User: How does a small protein grip a surface that mixes exposed strand edges, hydrophobic patches and a very acidic tail? The target is the gliding motility lipoprotein GldH from Cryomorphaceae, and the binder has 88 residues.

Target: MKHLILFLITITAGINGCSQIGYTAYQKIEGLDVSTKWGKARDADGTKKPALLLAFENTNNYPVSYSFDILLYYEGLLRESGRIEDVCLDGLKSSVGKLNGIYFIPEKFTEEQLKNSDFNFVLEEIQVVKIAQCIDEEEIPQE

Starting binder: QERRRFRPRRFRYEGYPLNFFYPYEEGEEDGEARGLRAFIENLRDYEEEAERRRESGEPPDDDGFFKADPPVYRNLLAYFEAELEELQ

Folding the sequences together gives this model.
Amino acid sequence: MKHLILFLITITAGINGCSQIGYTAYQKIEGLDVSTKWGKARDADGTKKPALLLAFENTNNYPVSYSFDILLYYEGLLRESGRIEDVCLDGLKSSVGKLNGIYFIPEKFTEEQLKNSDFNFVLEEIQVVKIAQCIDEEEIPQE
Amino acid sequence: QERRRFRPRRFRYEGYPLNFFYPYEEGEEDGEARGLRAFIENLRDYEEEAERRRESGEPPDDDGFFKADPPVYRNLLAYFEAELEELQ
Repeated sequence: MKHLILFLITITAGINGCSQIGYTAYQKIEGLDVSTKWGKARDADGTKKPALLLAFENTNNYPVSYSFDILLYYEGLLRESGRIEDVCLDGLKSSVGKLNGIYFIPEKFTEEQLKNSDFNFVLEEIQVVKIAQCIDEEEIPQE
Repeated sequence: QERRRFRPRRFRYEGYPLNFFYPYEEGEEDGEARGLRAFIENLRDYEEEAERRRESGEPPDDDGFFKADPPVYRNLLAYFEAELEELQ
């Protein structure tokens, strides 16, 4: 019983900063805690593909807008990149999961290549800006 | 173009923000429709999983939107499927 409890506590403590199961802490910058996890997501054709899932926690008590690059390398050479801009996150809130977070489906890699030790990714140019409020584009009506 | 540039869109439903998850390149003619199709496909997965958990008695998925409430997912699907139809 004691060993089971310690094991569970250790697992929880291993989720640095974001407290999301299976996510790995990546970076903390300007009160924004970034973590990552490999998972699956469907593309526009409905095909399930490997996807880099991103989780963000805004530890500030004010809203932020954040932007970043994602760079994907194979054998030390940049093969694919993307930039995500102007994502809003309210104070003391998190963005996790495919519907509330950001994910990236690599398009220039096979699944085998993504598991190869010659593959790596980097998040760069992470910009975090304090803003007055998050602005929603549209309110979806209830039925 | 070698570097894809994305900007997630933000909606609100019942007081909760919803990010348009599959970003599209700004100015790409069919990019918004592609992004919306991907979002809808993932939303269907969430609806199916929520229904499965409700029927089996399993607890809701903590990283699921609205904590496994199938009627909410169906309403969102209806809304976004209509949006997609208007884009085409």

Advisor: It has to match backbone hydrogen bonds, shape and charge together. The starting binder runs its arginine-rich first strand along target residues 80–87 and the tail, while its first helix lies near target Arg42 and Leu99. All structures and binding outcomes here are computed, not measured.

User: What do R7Y and F65I do together?

Advisor: Predicted affinity is essentially unchanged. In the first strand, Tyr7 grazes target Glu85, where arginine had no lasting contact. In a loop, Ile65 meets target Leu99 and Asn100 as phenylalanine did, so that contact needs no ring.

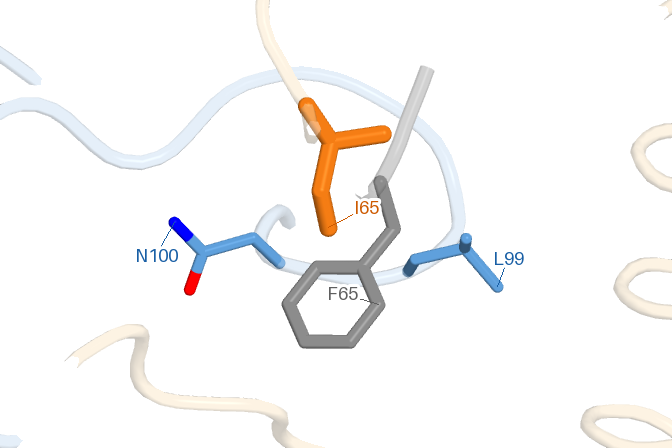
F65I beside Leu99 and Asn100, with the old side chain gray, the new one orange and target residues blue. Each close-up shows one of several predicted models, with close polar atoms joined by dashes; only those that persist from model to model count as bonds in the text.

User: And Y22W, in the second strand?

Advisor: It scores level with the parent sequence. Tyrosine only brushes target Tyr103 and tryptophan makes no persistent contact, so there seems little to lose.

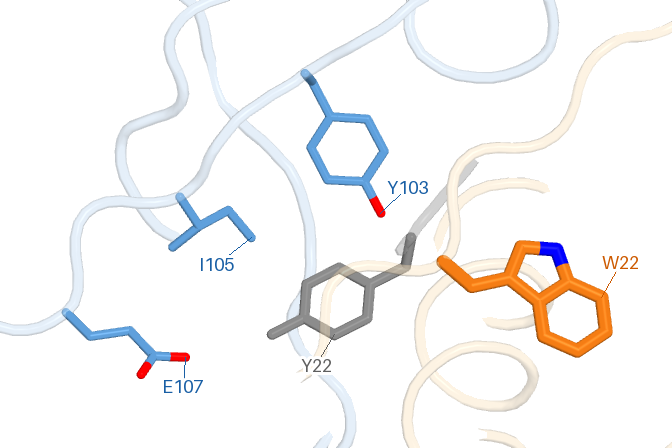
Y22W near target Tyr103, Ile105 and Glu107.

User: What about F39A, in the first helix?

Advisor: The calculation has no preference. Alanine gives up the ring's contact with target Leu99, but binder Leu43 and Tyr46 still cover that leucine, which may explain the tolerance.

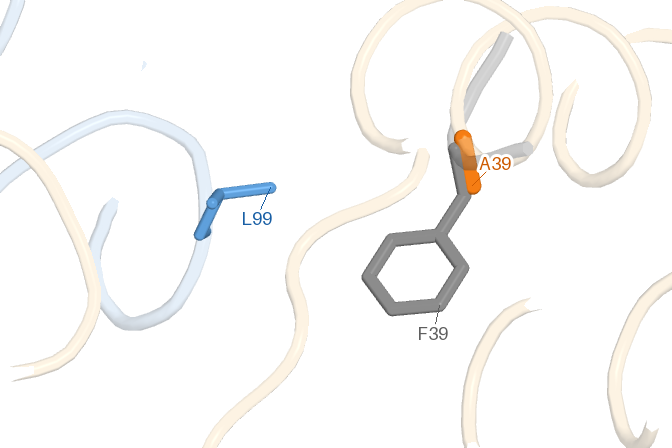
F39A and target Leu99.

User: How does N42H fare, on the same helix?

Advisor: It is predicted to impair binding. Asparagine hydrogen-bonds to target Tyr103 and the backbone of target Arg42. Histidine keeps the backbone bond and touches target Lys98, but merely rests against Tyr103. The smaller amide probably suits this polar spot better.

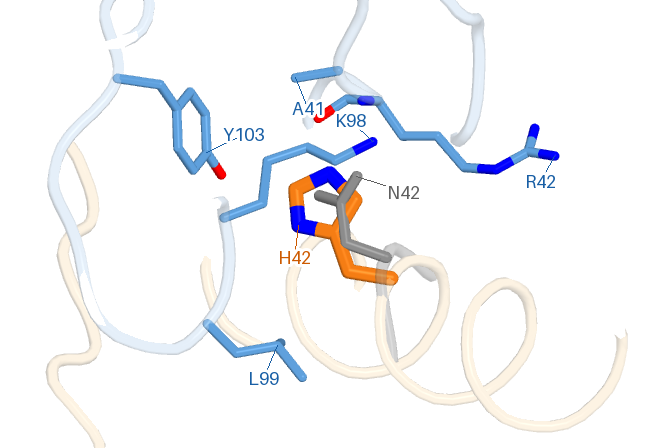
N42H among target Arg42, Lys98 and Tyr103.

User: And L43F, next door?

Advisor: Predicted affinity holds steady. Either side chain lies against target Leu99, and the extra bulk brings no evident benefit.

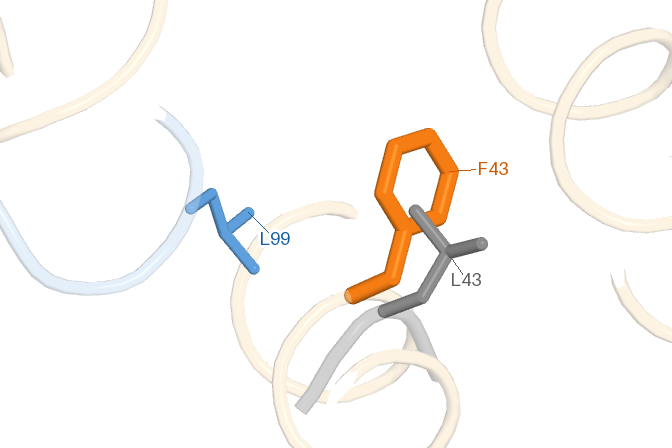
L43F beside target Leu99.

User: What happens with R3E, in the opening loop?

Advisor: It scores above the parent sequence and replaces it. The local contacts do not explain why: arginine's salt bridge with target Asp69 becomes a like-charge encounter. Repulsion from target Arg83 does disappear, and binder Arg7 gains salt bridges with target Glu85 and Asp86, which may compensate.

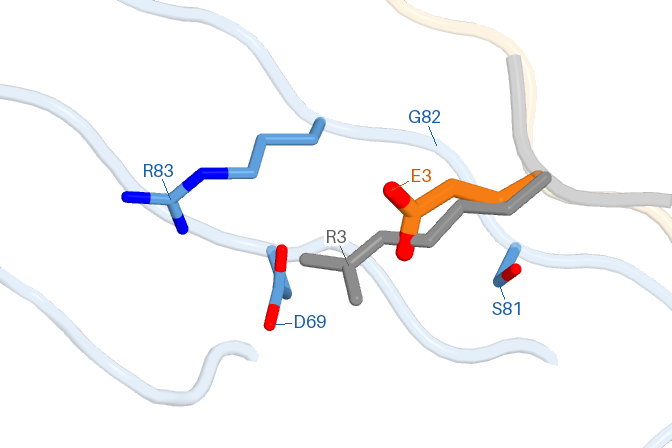
R3E with target Asp69, Ser81, Gly82 and Arg83.

User: What does F11Y do in the first strand?

Advisor: It ties with the parent sequence, so Phe11 stays. Both rings lie against target Glu138 and Ile140, and the hydroxyl adds no hydrogen bond to the target.

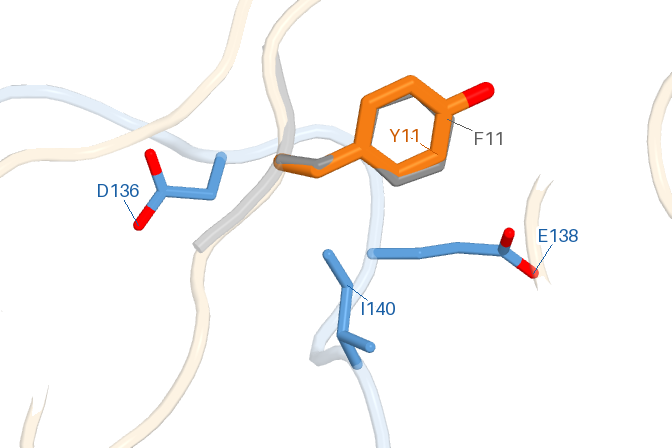
F11Y near target Asp136, Glu138 and Ile140.

User: And R37K, in the first helix?

Advisor: Predicted binding hardly moves. Lysine keeps both the positive charge and the contact with target Ala44. Binder Arg7 loses its salt bridges without apparent cost, which weakens them as an explanation for R3E.

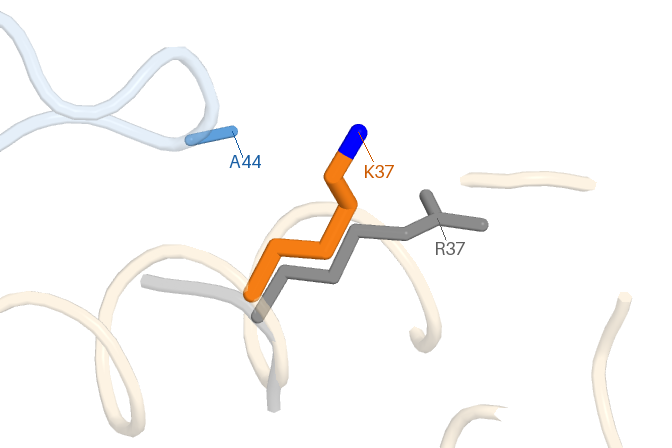
R37K beside target Ala44.

User: What about F39Y with N42R?

Advisor: The pair is disfavored by the calculation. Tyr39 keeps the contact with target Leu99. The new arginine bonds to the backbone of target Lys98 and Leu99, abandoning asparagine's bonds to target Arg42 and Tyr103. Losing the Tyr103 bond echoes N42H, although F39Y could share the blame.

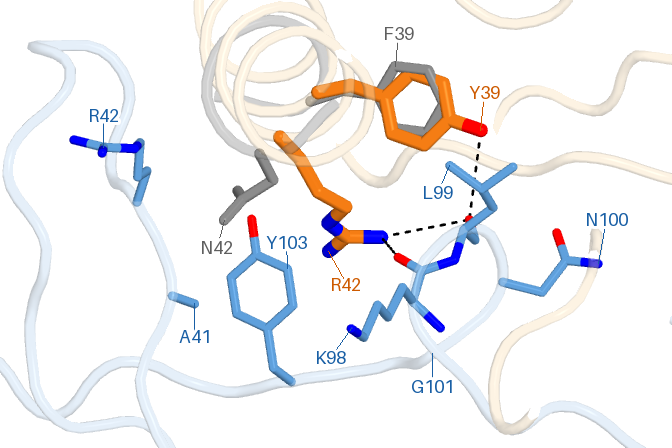
N42R and F39Y with target Arg42, Lys98, Leu99 and Tyr103.

User: How do P8H and N19Q fare?

Advisor: Predicted affinity rises, and both join R3E in the parent sequence. In the first strand, His8 keeps proline's contact with target Val87 but leaves Asp86. In the second, Gln19 retains the bonds to the backbone of target Leu99 and Asn100 and now also nestles against Asn100. Binder Arg10 and Arg12 gain contacts with the tail. Glutamine's reach may help, as may freeing a strand of proline, but neither mutation is isolated.

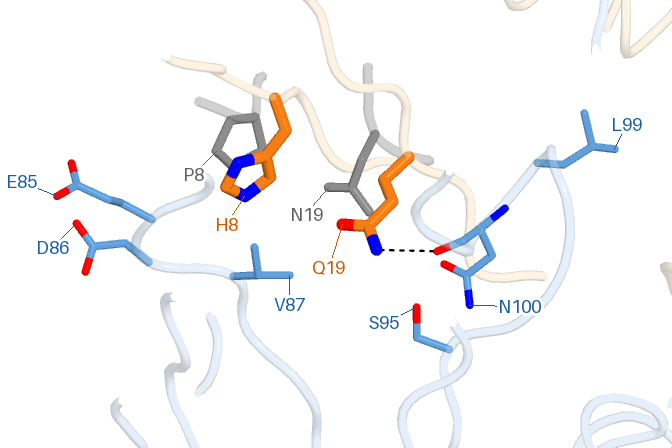
N19Q and P8H with target Asp86, Val87, Leu99 and Asn100.

User: What does R9L do, in the first strand?

Advisor: Predicted affinity falls sharply. Arginine forms a salt bridge with target Glu138, whereas leucine finds no lasting partner. Binder Arg12 also loses its contact with target Glu137. Positive charge here probably helps hold the acidic tail.

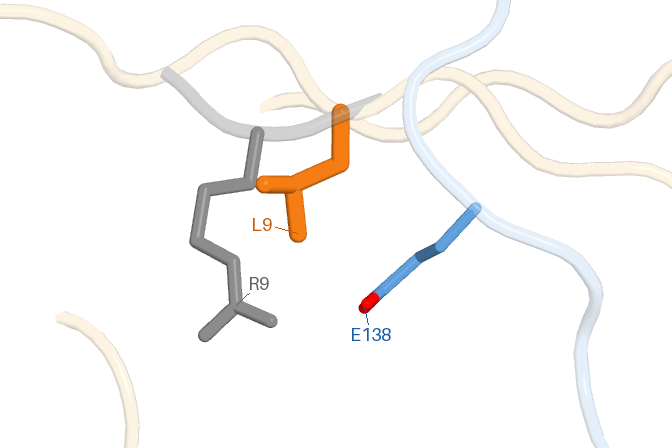
R9L and target Glu138.

User: What about F11Y on this parent sequence?

Advisor: This time it scores below. The ring still meets target Glu138 and Ile140, while contacts elsewhere shift, including loss of binder Tyr46's bond to the target Lys98 backbone. That bond also disappeared when F11Y was neutral, so the contacts leave the difference unexplained.

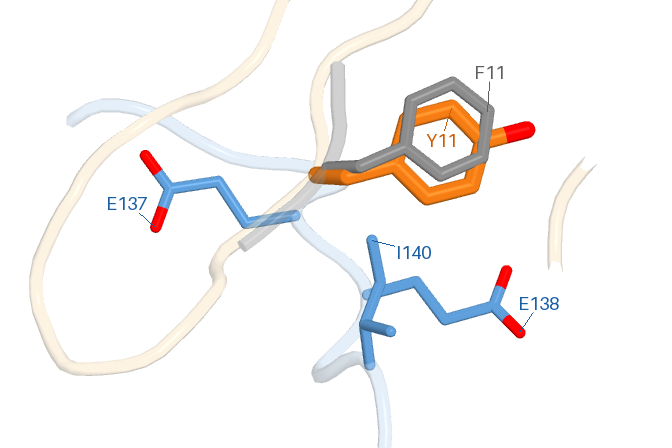
F11Y with target Glu137, Glu138 and Ile140.

User: And E14G with F21P?

Advisor: The calculation finds little difference. Loop residue Gly14 gives up a hydrogen bond to target Gln142. In the second strand, Pro21 touches target Tyr103 in place of phenylalanine's contacts with Ile84, Val87 and Ile102. Those contacts may be dispensable, or offset by new ones, such as binder Arg10's salt bridge with target Asp136.

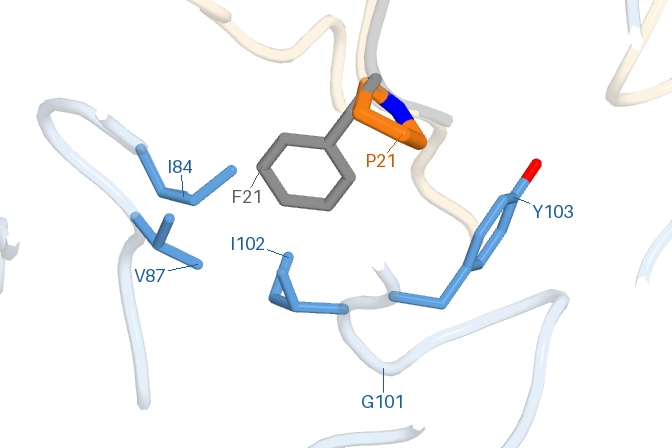
F21P among target Ile84, Val87, Ile102 and Tyr103.

User: What if F11Y comes with D61E?

Advisor: That design is inferior by the score. Loop position 61 has no stable target contact either way. Tyr11 keeps its partners, but binder Arg9 loses its salt bridge to target Glu138, and binder Arg10 its backbone bonds to the tail. F11Y is the likelier cause, since it scores below this parent sequence alone.

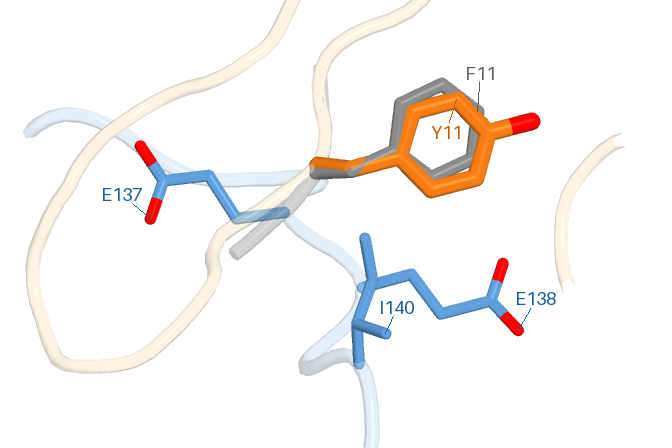
F11Y near target Glu137, Glu138 and Ile140.

User: And D62E, in the same loop?

Advisor: Predicted affinity stays about the same. Aspartate only skims target Ile21 and Lys37, and glutamate settles on nothing, suggesting a peripheral position.

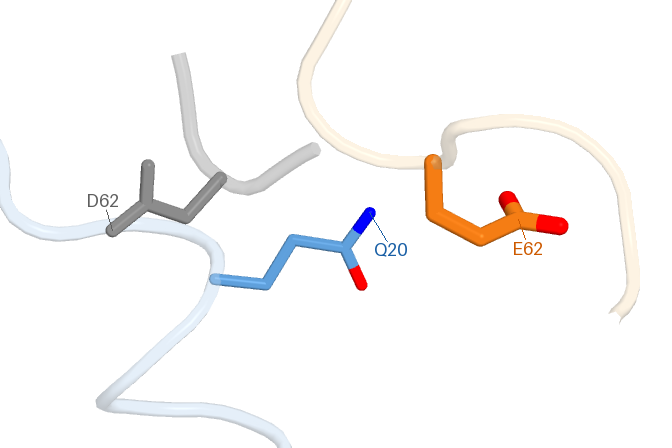
D62E near target Gln20, with the old binder laid onto the new pose.

User: What do L18Y and Q19S do in the second strand?

Advisor: Together they are predicted to impair binding. Tyr18 meets target Leu99 as leucine did. Ser19 keeps the backbone pairing with Leu99 but loses both the bond to target Asn100 and the packing against it. Serine may be too short, though the bulkier Tyr18 could contribute.

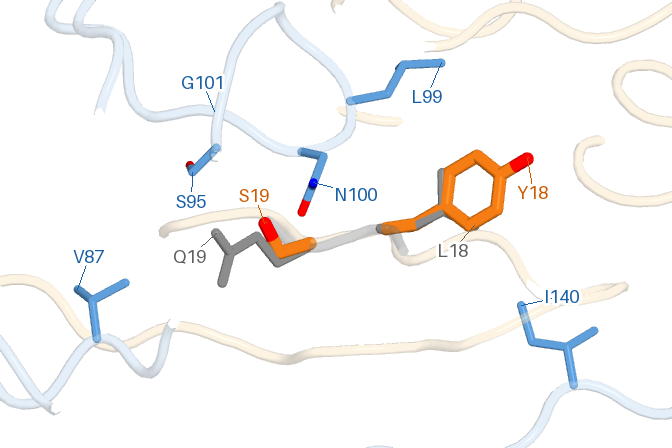
Q19S and L18Y with target Ser95, Leu99 and Asn100.

User: What about reverting position 3 with E3R?

Advisor: It scores alongside the parent sequence, which keeps Glu3. The salt bridge with target Asp69 returns, along with repulsion from target Arg83. Either charge has a friendly and an unfriendly neighbor, and glutamate's earlier advantage does not recur in this background.

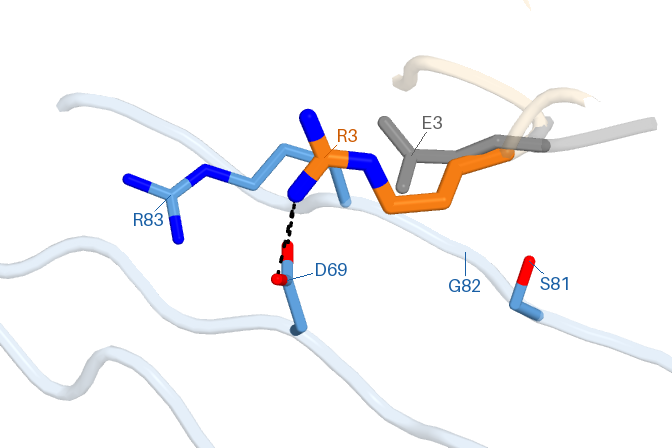
E3R with target Asp69, Ser81, Gly82 and Arg83.

User: How do R34F and L76N fare?

Advisor: They are strongly disfavored by the calculation. In the first helix, Phe34 presses on target Ala44, which arginine only grazed. In the second, position 76 has faint contact with target Ile140 before and after. These changes hardly explain such a drop. A polar asparagine might unsettle the binder's hydrophobic packing, but the mutations are not separated.

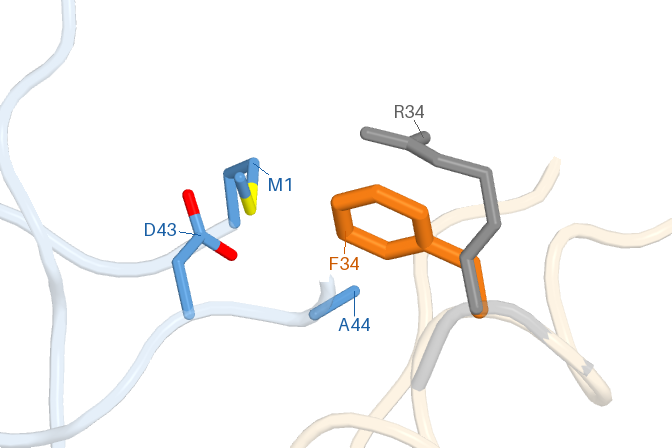
R34F near target Met1, Asp43 and Ala44.

User: And G64S, in a loop?

Advisor: Predicted binding is unaltered, and Gly64 stays. Neither residue makes sustained contact with the target.

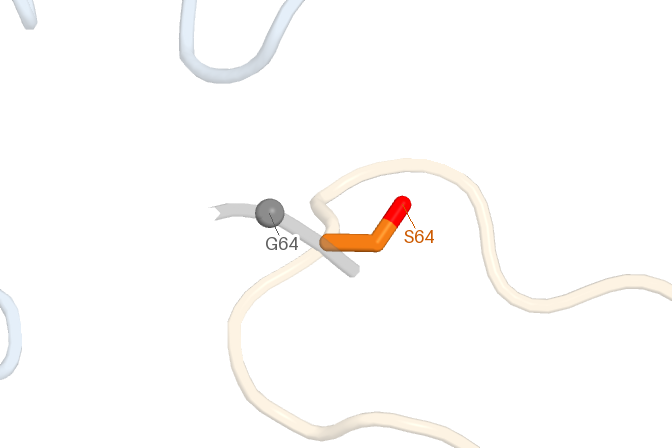
G64S, with no target residue close enough to draw.

User: Which design is best overall, and what does this target want?

Advisor: The best carries R3E, P8H and N19Q. It scores above the start, and its interface is predicted with confidence.

Final binder: QEERRFRHRRFRYEGYPLQFFYPYEEGEEDGEARGLRAFIENLRDYEEEAERRRESGEPPDDDGFFKADPPVYRNLLAYFEAELEELQ

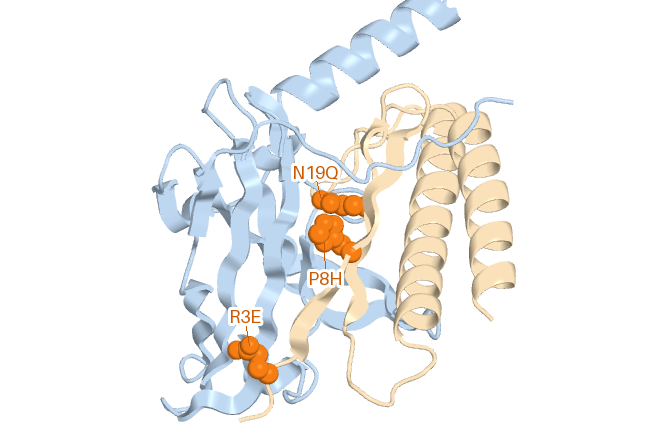
The final complex, with the target pale blue, the binder pale orange and side chains that differ from the start as orange spheres.

The predictions favor a first strand that pairs with the target's backbone and offers arginines to its acids. Binder Arg9, facing target Glu138, has the clearest support. Binder Arg4, Arg5, Arg10 and Arg12 also form salt bridges, though no mutation probes them. Position 3 shows no consistent charge preference.

They also favor a small amide at binder position 42, bonding to target Tyr103 and the Arg42 backbone, and Gln19 against target Asn100, whose benefit appears only together with His8. Hydrophobic side chains cover target Leu99, with latitude in size at binder positions 39, 43 and 65, while binder Phe11, Tyr13, Tyr79 and Phe80 gather around target Ile140.

The calculation argues against leucine at binder position 9, histidine at 42 and, in the final background, tyrosine at 11. The pairs F39Y with N42R, L18Y with Q19S, and especially R34F with L76N are also predicted to impair binding.